User: What surface of this bacterial RelE/ParE family toxin does the nanobody cover?

Target: MSRAYEVEFELSAMKALRRIRRADQQRILRAAHALGDDPRPDGCKKLTGAEGYRVRVGNYRIVYLVEDAVRIVTVTRIGHRREVYDR

Starting nanobody: QVQLQESGGGLVQAGDSLRLSCTTSGSTFNILSVGWFRQAPGEEREFGASIYIGGLTRYADSVKGRFTISRDNAKNTVYLQMNSLKAEDTAVYYCAAYLARPSGARRSERYWGQGTQVTVSS

Predicted starting complex, target first:
């Protein structure tokens, strides 16, 4: 099997993750790590009007960038899906 | 800056157990995960196991069921319990801390320990 992508987090995404319940943190981290094996999984969506992709994990969305040349996935934002209505 | 120090390596017989320790110090708040990697002579460094904030653990297929990673936050220490050791587990074992990418940086920071030798004789 070829080498998977490295998965990195921007500090803002890690700060958001720290505020989330531990059980949800584990689900989110598992999903983010899985992006290293397949950075464009079924169910990912390309962002509208911005660079990157998003995937849903329960009530949360993971927003990320993919750099294929260097095989890096960068998680840039983690947010509750209902946050859209407030912002 | 993050410093990592491994300990617990040594020479053992096949079937034995060892526990490796990795103590982290410095600016540890941004550590996303601590993992163990290993490198046999002439081979590339290979992922073994990792533990993330929140407690998620990941294992390479070659060590699942035999190795267990755990963490003691009070001691800033991550452990690798290695059971049922085999000759193919012989390697230098490195711990690594993976940090979230700080504001303004274009890359994550990764810090490595110096390594601890594990030798498993038949």
């Amino acid at each position: 099997m070829s080498r998977a992508y490295e998965v990195e987090f921007e500090l803002s995404a890690m700060k958001a993750l720290r505020r989330i319940r531990r059980a949800d943190q584990q689900r989110i981290l598992r999903a983010a790590h899985a992006l290293g094996d397949d950075p464009r999984p079924d169910g990912c969506k390309k962002l509208t009007g911005a660079e990157g992709y998003r995937v849903r994990v329960g009530n949360y969305r993971i927003v990320y960038l993919v750099e294929d040349a260097v095989r890096i996935v960068t998680v840039t934002r983690i947010g509750h899906r209902r946050e859209v209505y407030d912002r | 800056q993050v410093q990592l120090q491994e300990s617990g390596g040594g020479l053992v017989q096949a079937g034995d157990s060892l526990r490796l320790s990795c103590t982290t110090s410095g600016s540890t708040f941004n550590i996303l995960s601590v993992g163990w990697f290993r490198q046999a002579p002439g081979e590339e460094r290979e992922f073994g196991a990792s533990i993330y904030i929140g407690g998620l653990t990941r294992y390479a297929d070659s060590v699942k069921g035999r190795f267990t990673i755990s963490r003691d936050n009070a001691k800033n220490t991550v452990y690798l319990q290695m059971n049922s050791l085999k000759a193919e587990d012989t390697a230098v074992y490195y711990c690594a801390a993976y940090l979230a990418r700080p504001s303004g940086a274009r890359r994550s920071e990764r810090y490595w320990g110096q390594g601890t030798q594990v030798t498993v004789s038949s």

Model: It covers an acidic strand carrying the target's Glu6, Glu8 and Phe9, and a helical face running from Leu11 to His33, where hydrophobic side chains sit among arginines. CDR3 lies along the strand, while CDR1 and CDR2 mainly meet the helices. Numbering is sequential along each chain, not by an antibody scheme. All structures and binding changes here are computed, not measured.

User: In the opening round, how do the nanobody mutations threonine in place of Ile31 and valine in place of Ile53 affect binding?

Model: Negatively, most likely. Ile31 in CDR1 only grazes the target, while Ile53 in CDR2 rests against target Met14 and Leu17. The variant has no reliable pose, so contacts cannot explain the loss. The starting design remains the current lead.

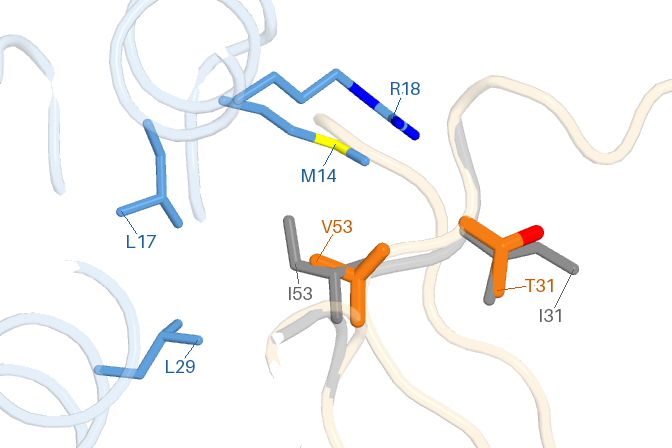
Valine in place of Ile53 and threonine in place of Ile31, overlaid on the earlier pose, with old side chains gray, new ones orange and target Met14, Leu17 and Arg18 blue. Only one of the repeated predictions is pictured each time, with dashes for its possible hydrogen bonds; the text counts only contacts that most of the models share.

User: Would phenylalanine in place of Leu56, with lysine in place of Ser108, tighten or loosen the grip?

Model: Neither, likely. In CDR2, Phe56 keeps leucine's contacts with target Leu29 and Arg30 and reaches His33. In CDR3, Lys108 trades hydrogen bonds to target Glu8 for a salt bridge to Glu6. The binder's Ile53 also leaves target Met14, so gains and losses may cancel. Neither mutation is kept.

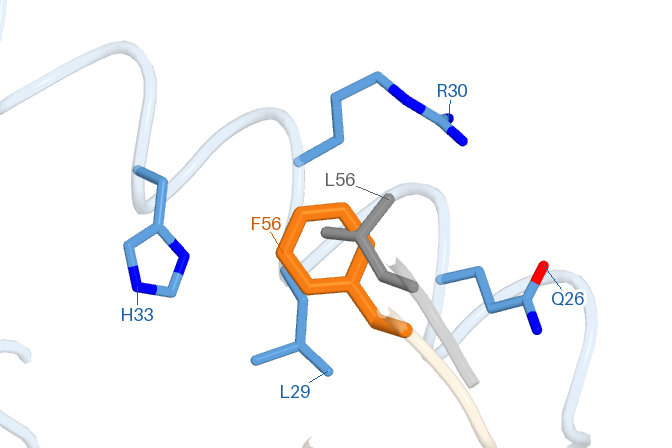
Phenylalanine in place of Leu56, with target Leu29, Arg30 and His33.

User: Is histidine in place of Leu56, with valine in place of Ala100, predicted to strengthen or weaken binding?

Model: Predicted to weaken it, so both are dropped. Ala100 in CDR3 nestles against target Phe9, Leu11 and Met14. Valine may crowd that spot, or histidine may be too polar beside target Leu29, but no trustworthy pose emerges to decide.

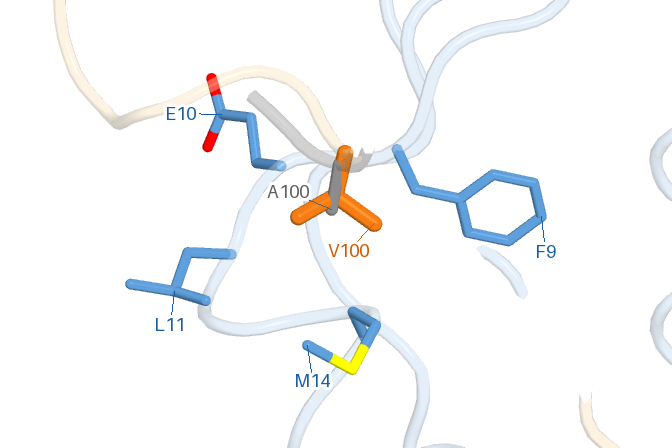
Valine in place of Ala100, with target Phe9, Leu11 and Met14.

User: What happens to binding with histidine in place of Phe29 and serine in place of Ile53?

Model: It likely goes down, and the current lead stands. Phe29 in CDR1 leans on target Arg18 and makes a backbone hydrogen bond to it. Serine would remove Ile53's hydrophobic bulk, though the pose is too uncertain to blame either mutation.

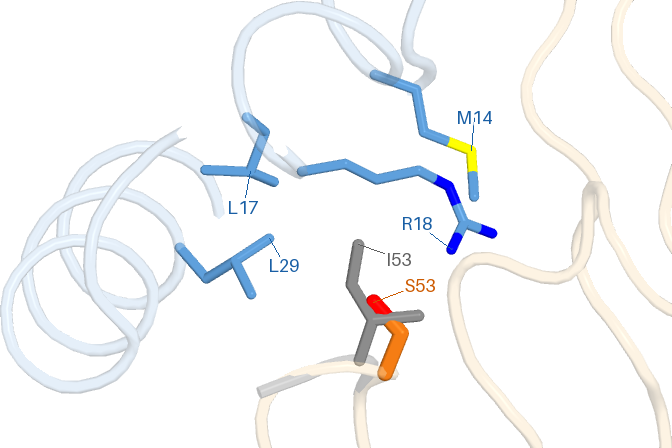
Serine in place of Ile53, overlaid on the earlier pose, with target Met14 and Leu17.

User: How would you describe the impact of aspartate in place of Gly55 and arginine in place of Ser103?

Model: Positive, most likely, and this becomes the current lead. Gly55 in CDR2 only brushes target Arg22, whereas Asp55 forms a salt bridge with it. Position 103 in CDR3 makes no lasting contact either way, but the binder's Arg107 gains a bridge to target Glu8. Charge pairing plausibly helps, though neither mutation is isolated.

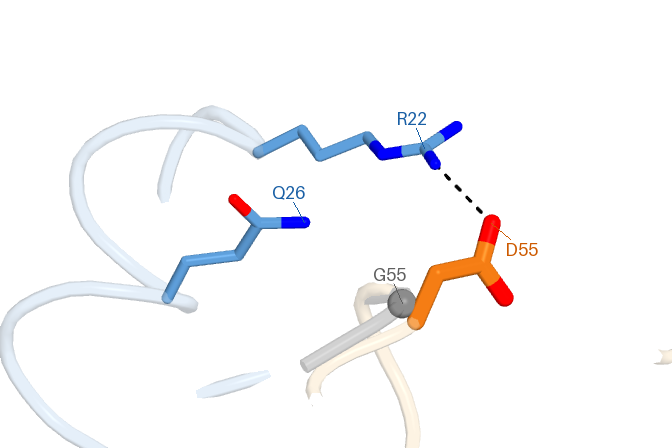
Aspartate in place of Gly55, with target Arg22 and Gln26.

User: Would threonine in place of Ile53, with methionine in place of Ser108, tighten or loosen the grip?

Model: Loosen it, in the prediction. Thr53 hydrogen-bonds to target Arg18 but abandons Met14 and Leu17. Met108 keeps the backbone hydrogen bond to target Glu8 but loses the side-chain one. The new polar contact apparently cannot cover these losses, and neither mutation stays.

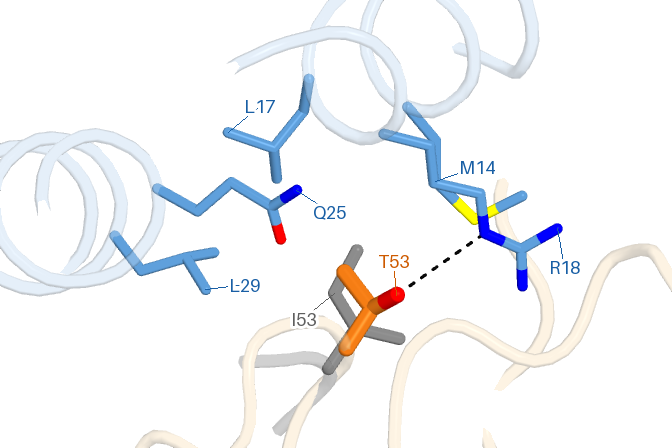
Threonine in place of Ile53, with target Met14, Leu17 and Arg18.

User: Is proline in place of Asp55, with histidine in place of Ala100, predicted to strengthen or weaken binding?

Model: Predicted to weaken it greatly, so both are discarded. Proline cannot form the salt bridge to target Arg22, and histidine is probably too bulky for alanine's niche. With no dependable pose, these remain inferences.

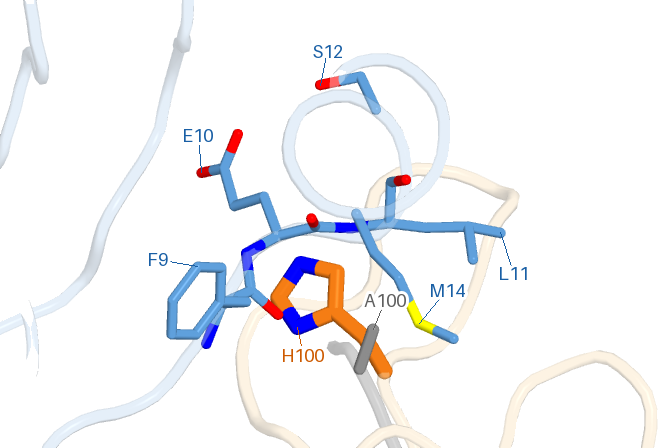
Histidine in place of Ala100, overlaid on the earlier pose, with target Phe9, Leu11 and Met14.

User: What happens with leucine in place of Ile53 and alanine in place of Gly54?

Model: Binding likely stays put, as does the current lead. Leu53 keeps target Leu17 and swaps Met14 for Arg18. Ala54 retains the backbone hydrogen bond to target Gln26, adds one to Arg22 and touches Gln25, while the binder's Tyr52 loses target Leu29. A similarly sized hydrophobic residue seems acceptable at 53.

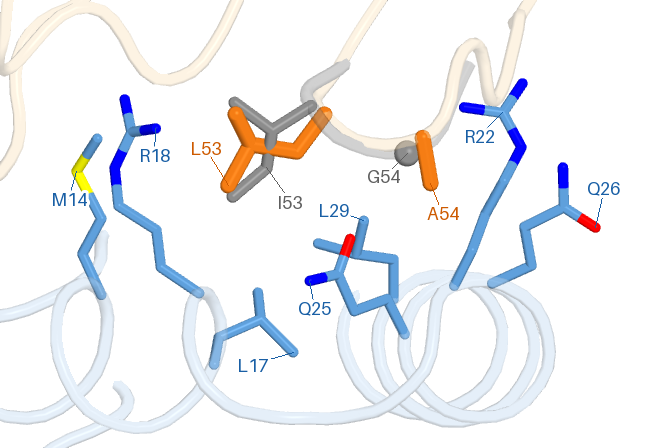
Leucine in place of Ile53 and alanine in place of Gly54, with target Leu17, Arg18, Arg22 and Gln26.

User: What is the impact of tryptophan in place of Ile53 and histidine in place of Arg58?

Model: Negative, most likely, so neither carries forward. Trp53 lies against target Arg18 instead of Met14 and Leu17. His58 in CDR2 touches target His33 without arginine's hydrogen bond. The nanobody shifts, and its Arg107 loses salt bridges to target Glu6 and Glu8. Tryptophan may simply be too large.

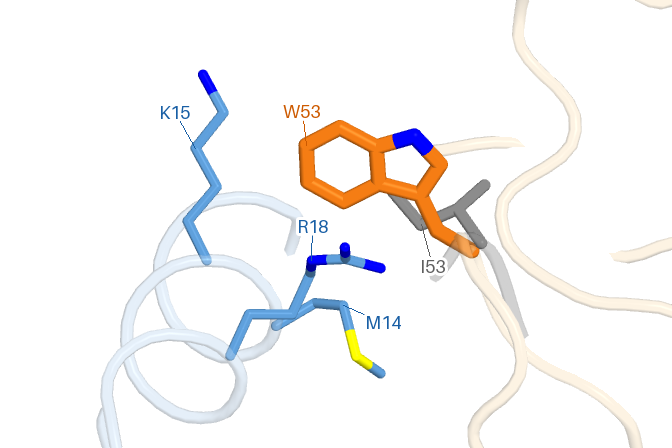
Tryptophan in place of Ile53, with the old binder overlaid on the new pose, near target Met14 and Arg18.

User: Would valine in place of Leu56 tighten or loosen the grip?

Model: Loosen it, most likely, so leucine stays. Valine still meets target Leu29 and Arg30 and adds Gln26, but the binder's Ile53 loses target Met14. Perhaps the shorter side chain fills this patch less well and unsettles the loop.

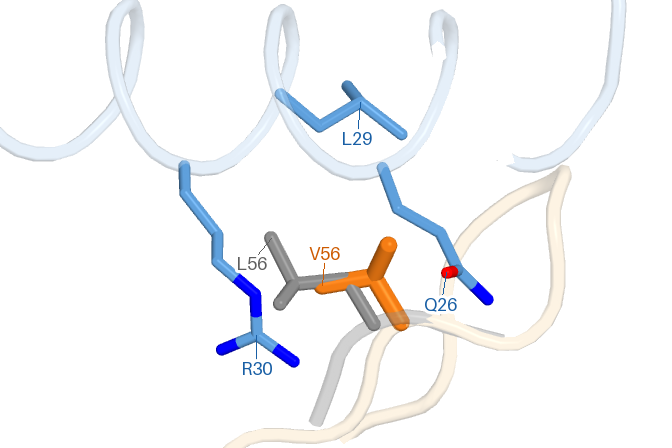
Valine in place of Leu56, with target Gln26, Leu29 and Arg30.

User: Is phenylalanine in place of Tyr98 predicted to strengthen or weaken binding?

Model: Predicted to strengthen it greatly, making this the current lead. Tyr98 in CDR3 sits against target Glu8, while Phe98 has no persistent target contact. The binder's Arg101 switches its salt bridge from target Glu10 to Glu8 and engages Thr74, although its Ala100 loses target Phe9. Removing the hydroxyl may free Glu8 for a better charged partner.

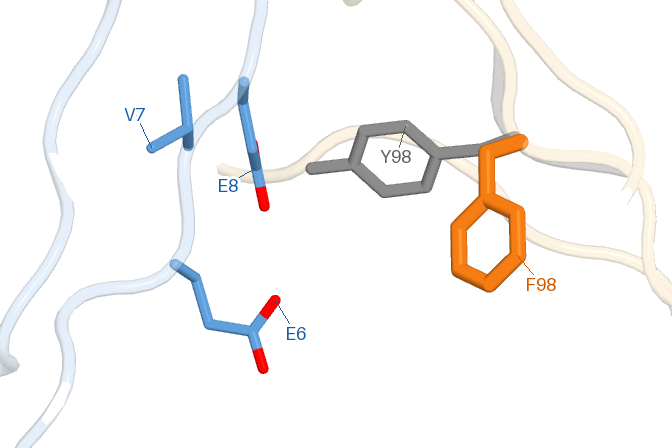
Phenylalanine in place of Tyr98, with target Glu6, Val7 and Glu8.

User: What happens with phenylalanine in place of Arg107?

Model: Binding likely drops sharply, so arginine stays. The ring keeps this CDR3 position's contact with target Ile72 but loses Glu8, salt bridge included. The binder's Arg58 also loses its hydrogen bond to target His33. Hydrophobic contact seems a poor substitute for positive charge beside this acidic strand.

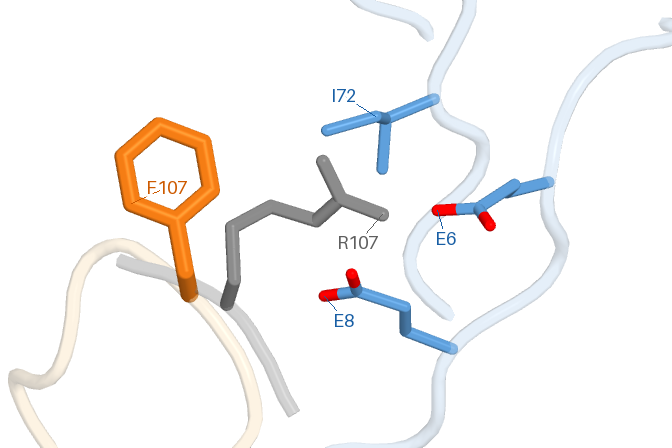
Phenylalanine in place of Arg107, with target Glu6, Glu8 and Ile72.

User: How would you describe the impact of serine in place of Phe29 and proline in place of Glu109?

Model: Positive, most likely, and both enter the current lead. Ser29 keeps the backbone hydrogen bond to target Arg18, so the ring appears dispensable. Position 109 makes no regular contact before or after, but neighbouring Arg110 gains a salt bridge to target Glu8. Proline may stiffen CDR3 or help by removing a negative charge, though the credit cannot be divided.

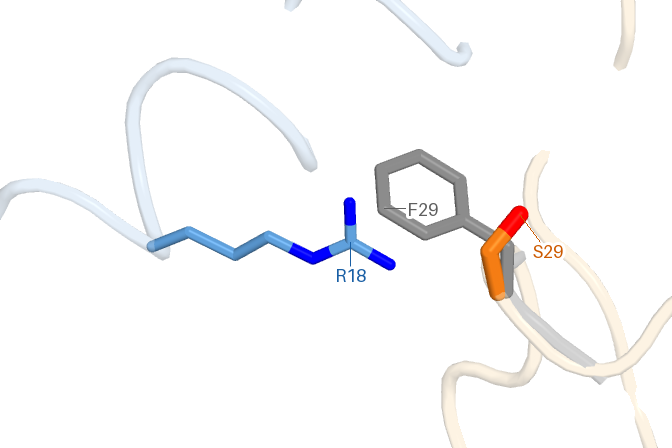
Serine in place of Phe29, with target Arg18.

User: Would aspartate in place of Ala100 tighten or loosen the grip?

Model: Loosen it severely, by the prediction, so alanine stays. Alanine touches target Leu11 and Met14, whereas aspartate keeps only Leu11, and the nanobody adopts a different pose. A larger, charged side chain probably cannot settle into that tight hydrophobic spot.

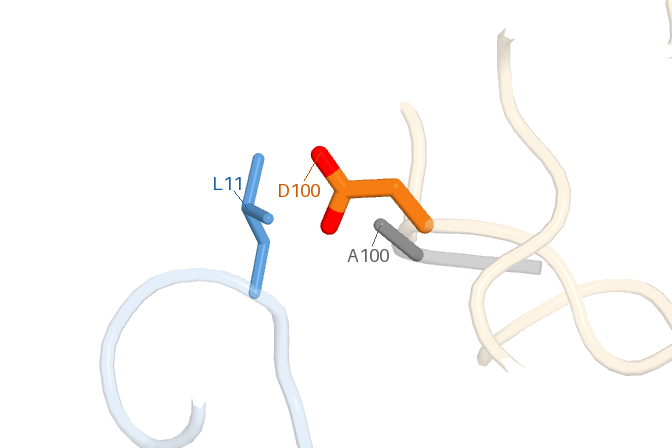
Aspartate in place of Ala100, with the old binder overlaid on the new pose, near target Leu11.

User: Is phenylalanine in place of Leu32, with leucine in place of Phe98, predicted to strengthen or weaken binding?

Model: Predicted to weaken it, so both are dropped. Phe32 in CDR1 keeps target Phe9 and Met14 and adds Leu29, while Leu98 just skims target Val7. However, the binder's Tyr52 loses target Leu29, and its Arg107 and Arg110 lose bridges to target Glu6 and Glu8, respectively. Either mutation could be disturbing its neighbours.

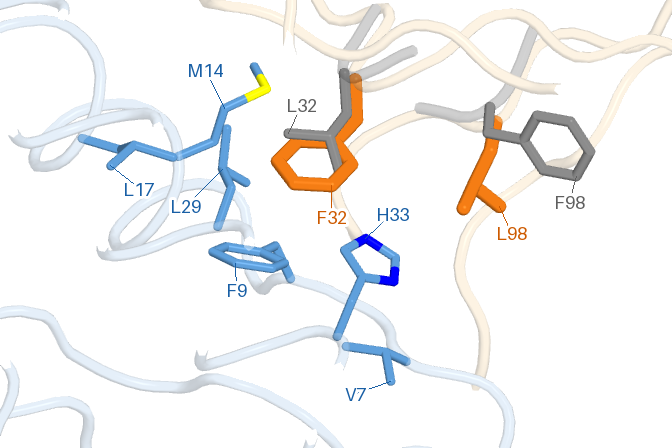
Phenylalanine in place of Leu32 and leucine in place of Phe98, with target Val7, Phe9, Met14 and Leu29.

User: What happens with glycine in place of Ala100 and alanine in place of Ser108?

Model: Binding likely holds steady, and the current lead is unchanged. Gly100 only grazes target Leu11 and Met14, but the binder's Pro102 now meets Leu11, perhaps compensating. Ala108 retains the backbone hydrogen bond to target Glu8, suggesting serine's hydroxyl is optional.

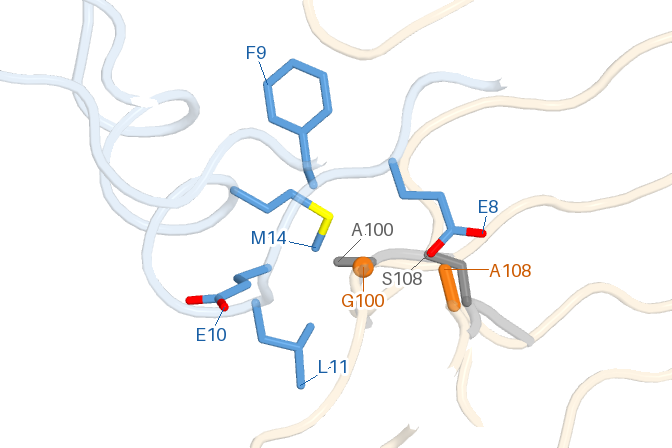
Glycine in place of Ala100 and alanine in place of Ser108, with target Glu8, Leu11 and Met14.

User: What is the impact of threonine in place of Arg58 and lysine in place of Arg110?

Model: Negligible, most likely, and neither is kept. Thr58 touches target His33 without the hydrogen bond. Lys110 bridges to target Glu6 but no longer Glu8, and the binder's Arg107 leaves both for target Glu67. The charges seem able to change partners at little cost.

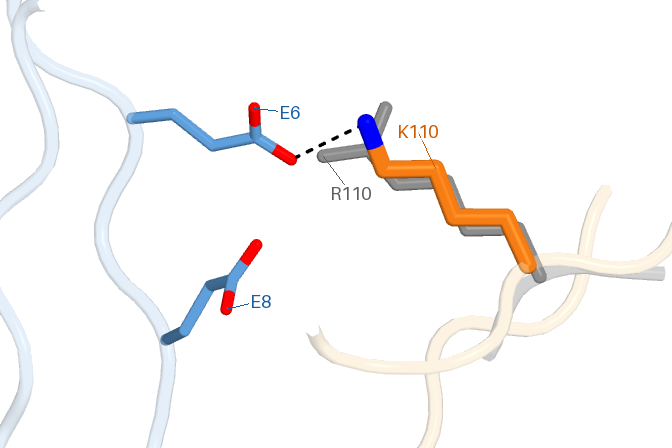
Lysine in place of Arg110, with target Glu6 and Glu8.

User: Would glycine in place of Leu56 tighten or loosen the grip?

Model: Loosen it a great deal, most likely, so leucine remains. Glycine has no side chain to reach target Leu29 and Arg30, and it may make CDR2 floppier. Together with the valine result, this suggests the position needs hydrophobic bulk.

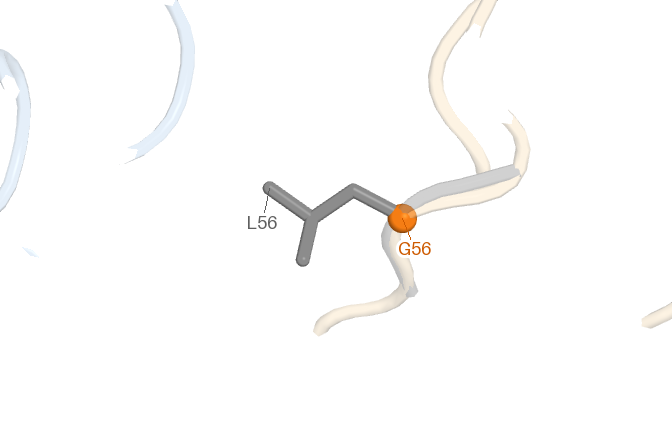
Glycine in place of Leu56, with the old binder overlaid on the new pose and no target residue close enough to draw.

User: Is lysine in place of Arg58, with glycine in place of Ala100, predicted to strengthen or weaken binding?

Model: Neither; predicted binding stays about the same, and both are left out. Lys58 scarcely reaches target His33, and Gly100 again loosens contact with target Leu11 and Met14. The binder's Ile31 and Ile53 gain contacts with target Arg18, which may offset this.

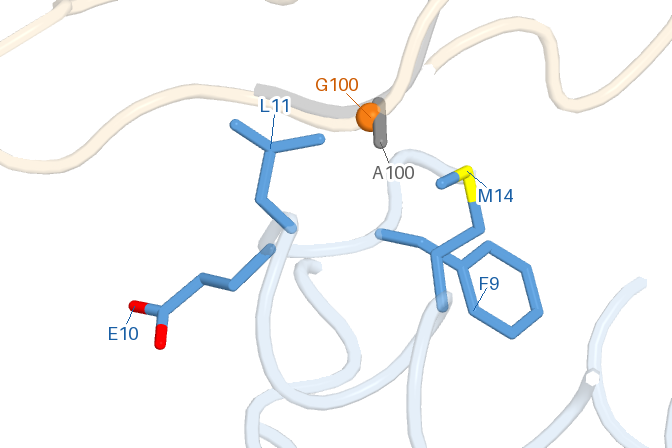
Glycine in place of Ala100, with target Phe9, Leu11 and Met14.

User: Which design comes out best?

Model: The one carrying Ser29, Asp55, Phe98, Arg103 and Pro109. It has a confidently modelled interface and is predicted to bind far better than the start.

Final nanobody: QVQLQESGGGLVQAGDSLRLSCTTSGSTSNILSVGWFRQAPGEEREFGASIYIGDLTRYADSVKGRFTISRDNAKNTVYLQMNSLKAEDTAVYYCAAFLARPRGARRSPRYWGQGTQVTVSS

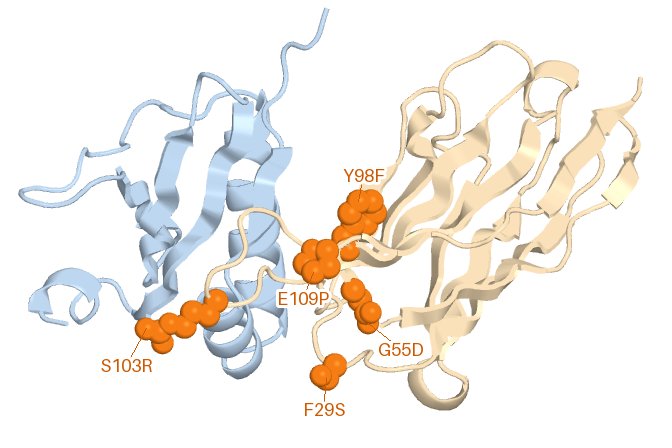
The whole final complex, with the target pale blue, the binder pale orange and side chains that differ from the start as orange spheres.

User: What does this target want from a binder?

Model: Along the acidic strand, the predictions favor positive charge. The binder's Arg101, Arg107 and Arg110 surround target Glu8, with the latter two also reaching Glu6, and Arg101 pairs its backbone with target Phe9 and Leu11. Phenylalanine beats tyrosine at binder position 98, apparently by letting those arginines settle.

On the helices, they favor hydrophobic side chains of fitting size: isoleucine or leucine at binder position 53 near target Leu17, leucine or phenylalanine at 56 against target Leu29 and Arg30, and only alanine or glycine at 100 beside target Leu11 and Met14. Aspartate at 55 complements target Arg22, while binder positions 29, 58 and 108 look more forgiving.

The clearest things to avoid are shrinking Leu56, putting a negative charge at 100 and replacing Arg107 with a hydrophobic ring. Bulk at 100 and small, polar or oversized residues at 53 also fare poorly in the predictions, though always alongside another mutation.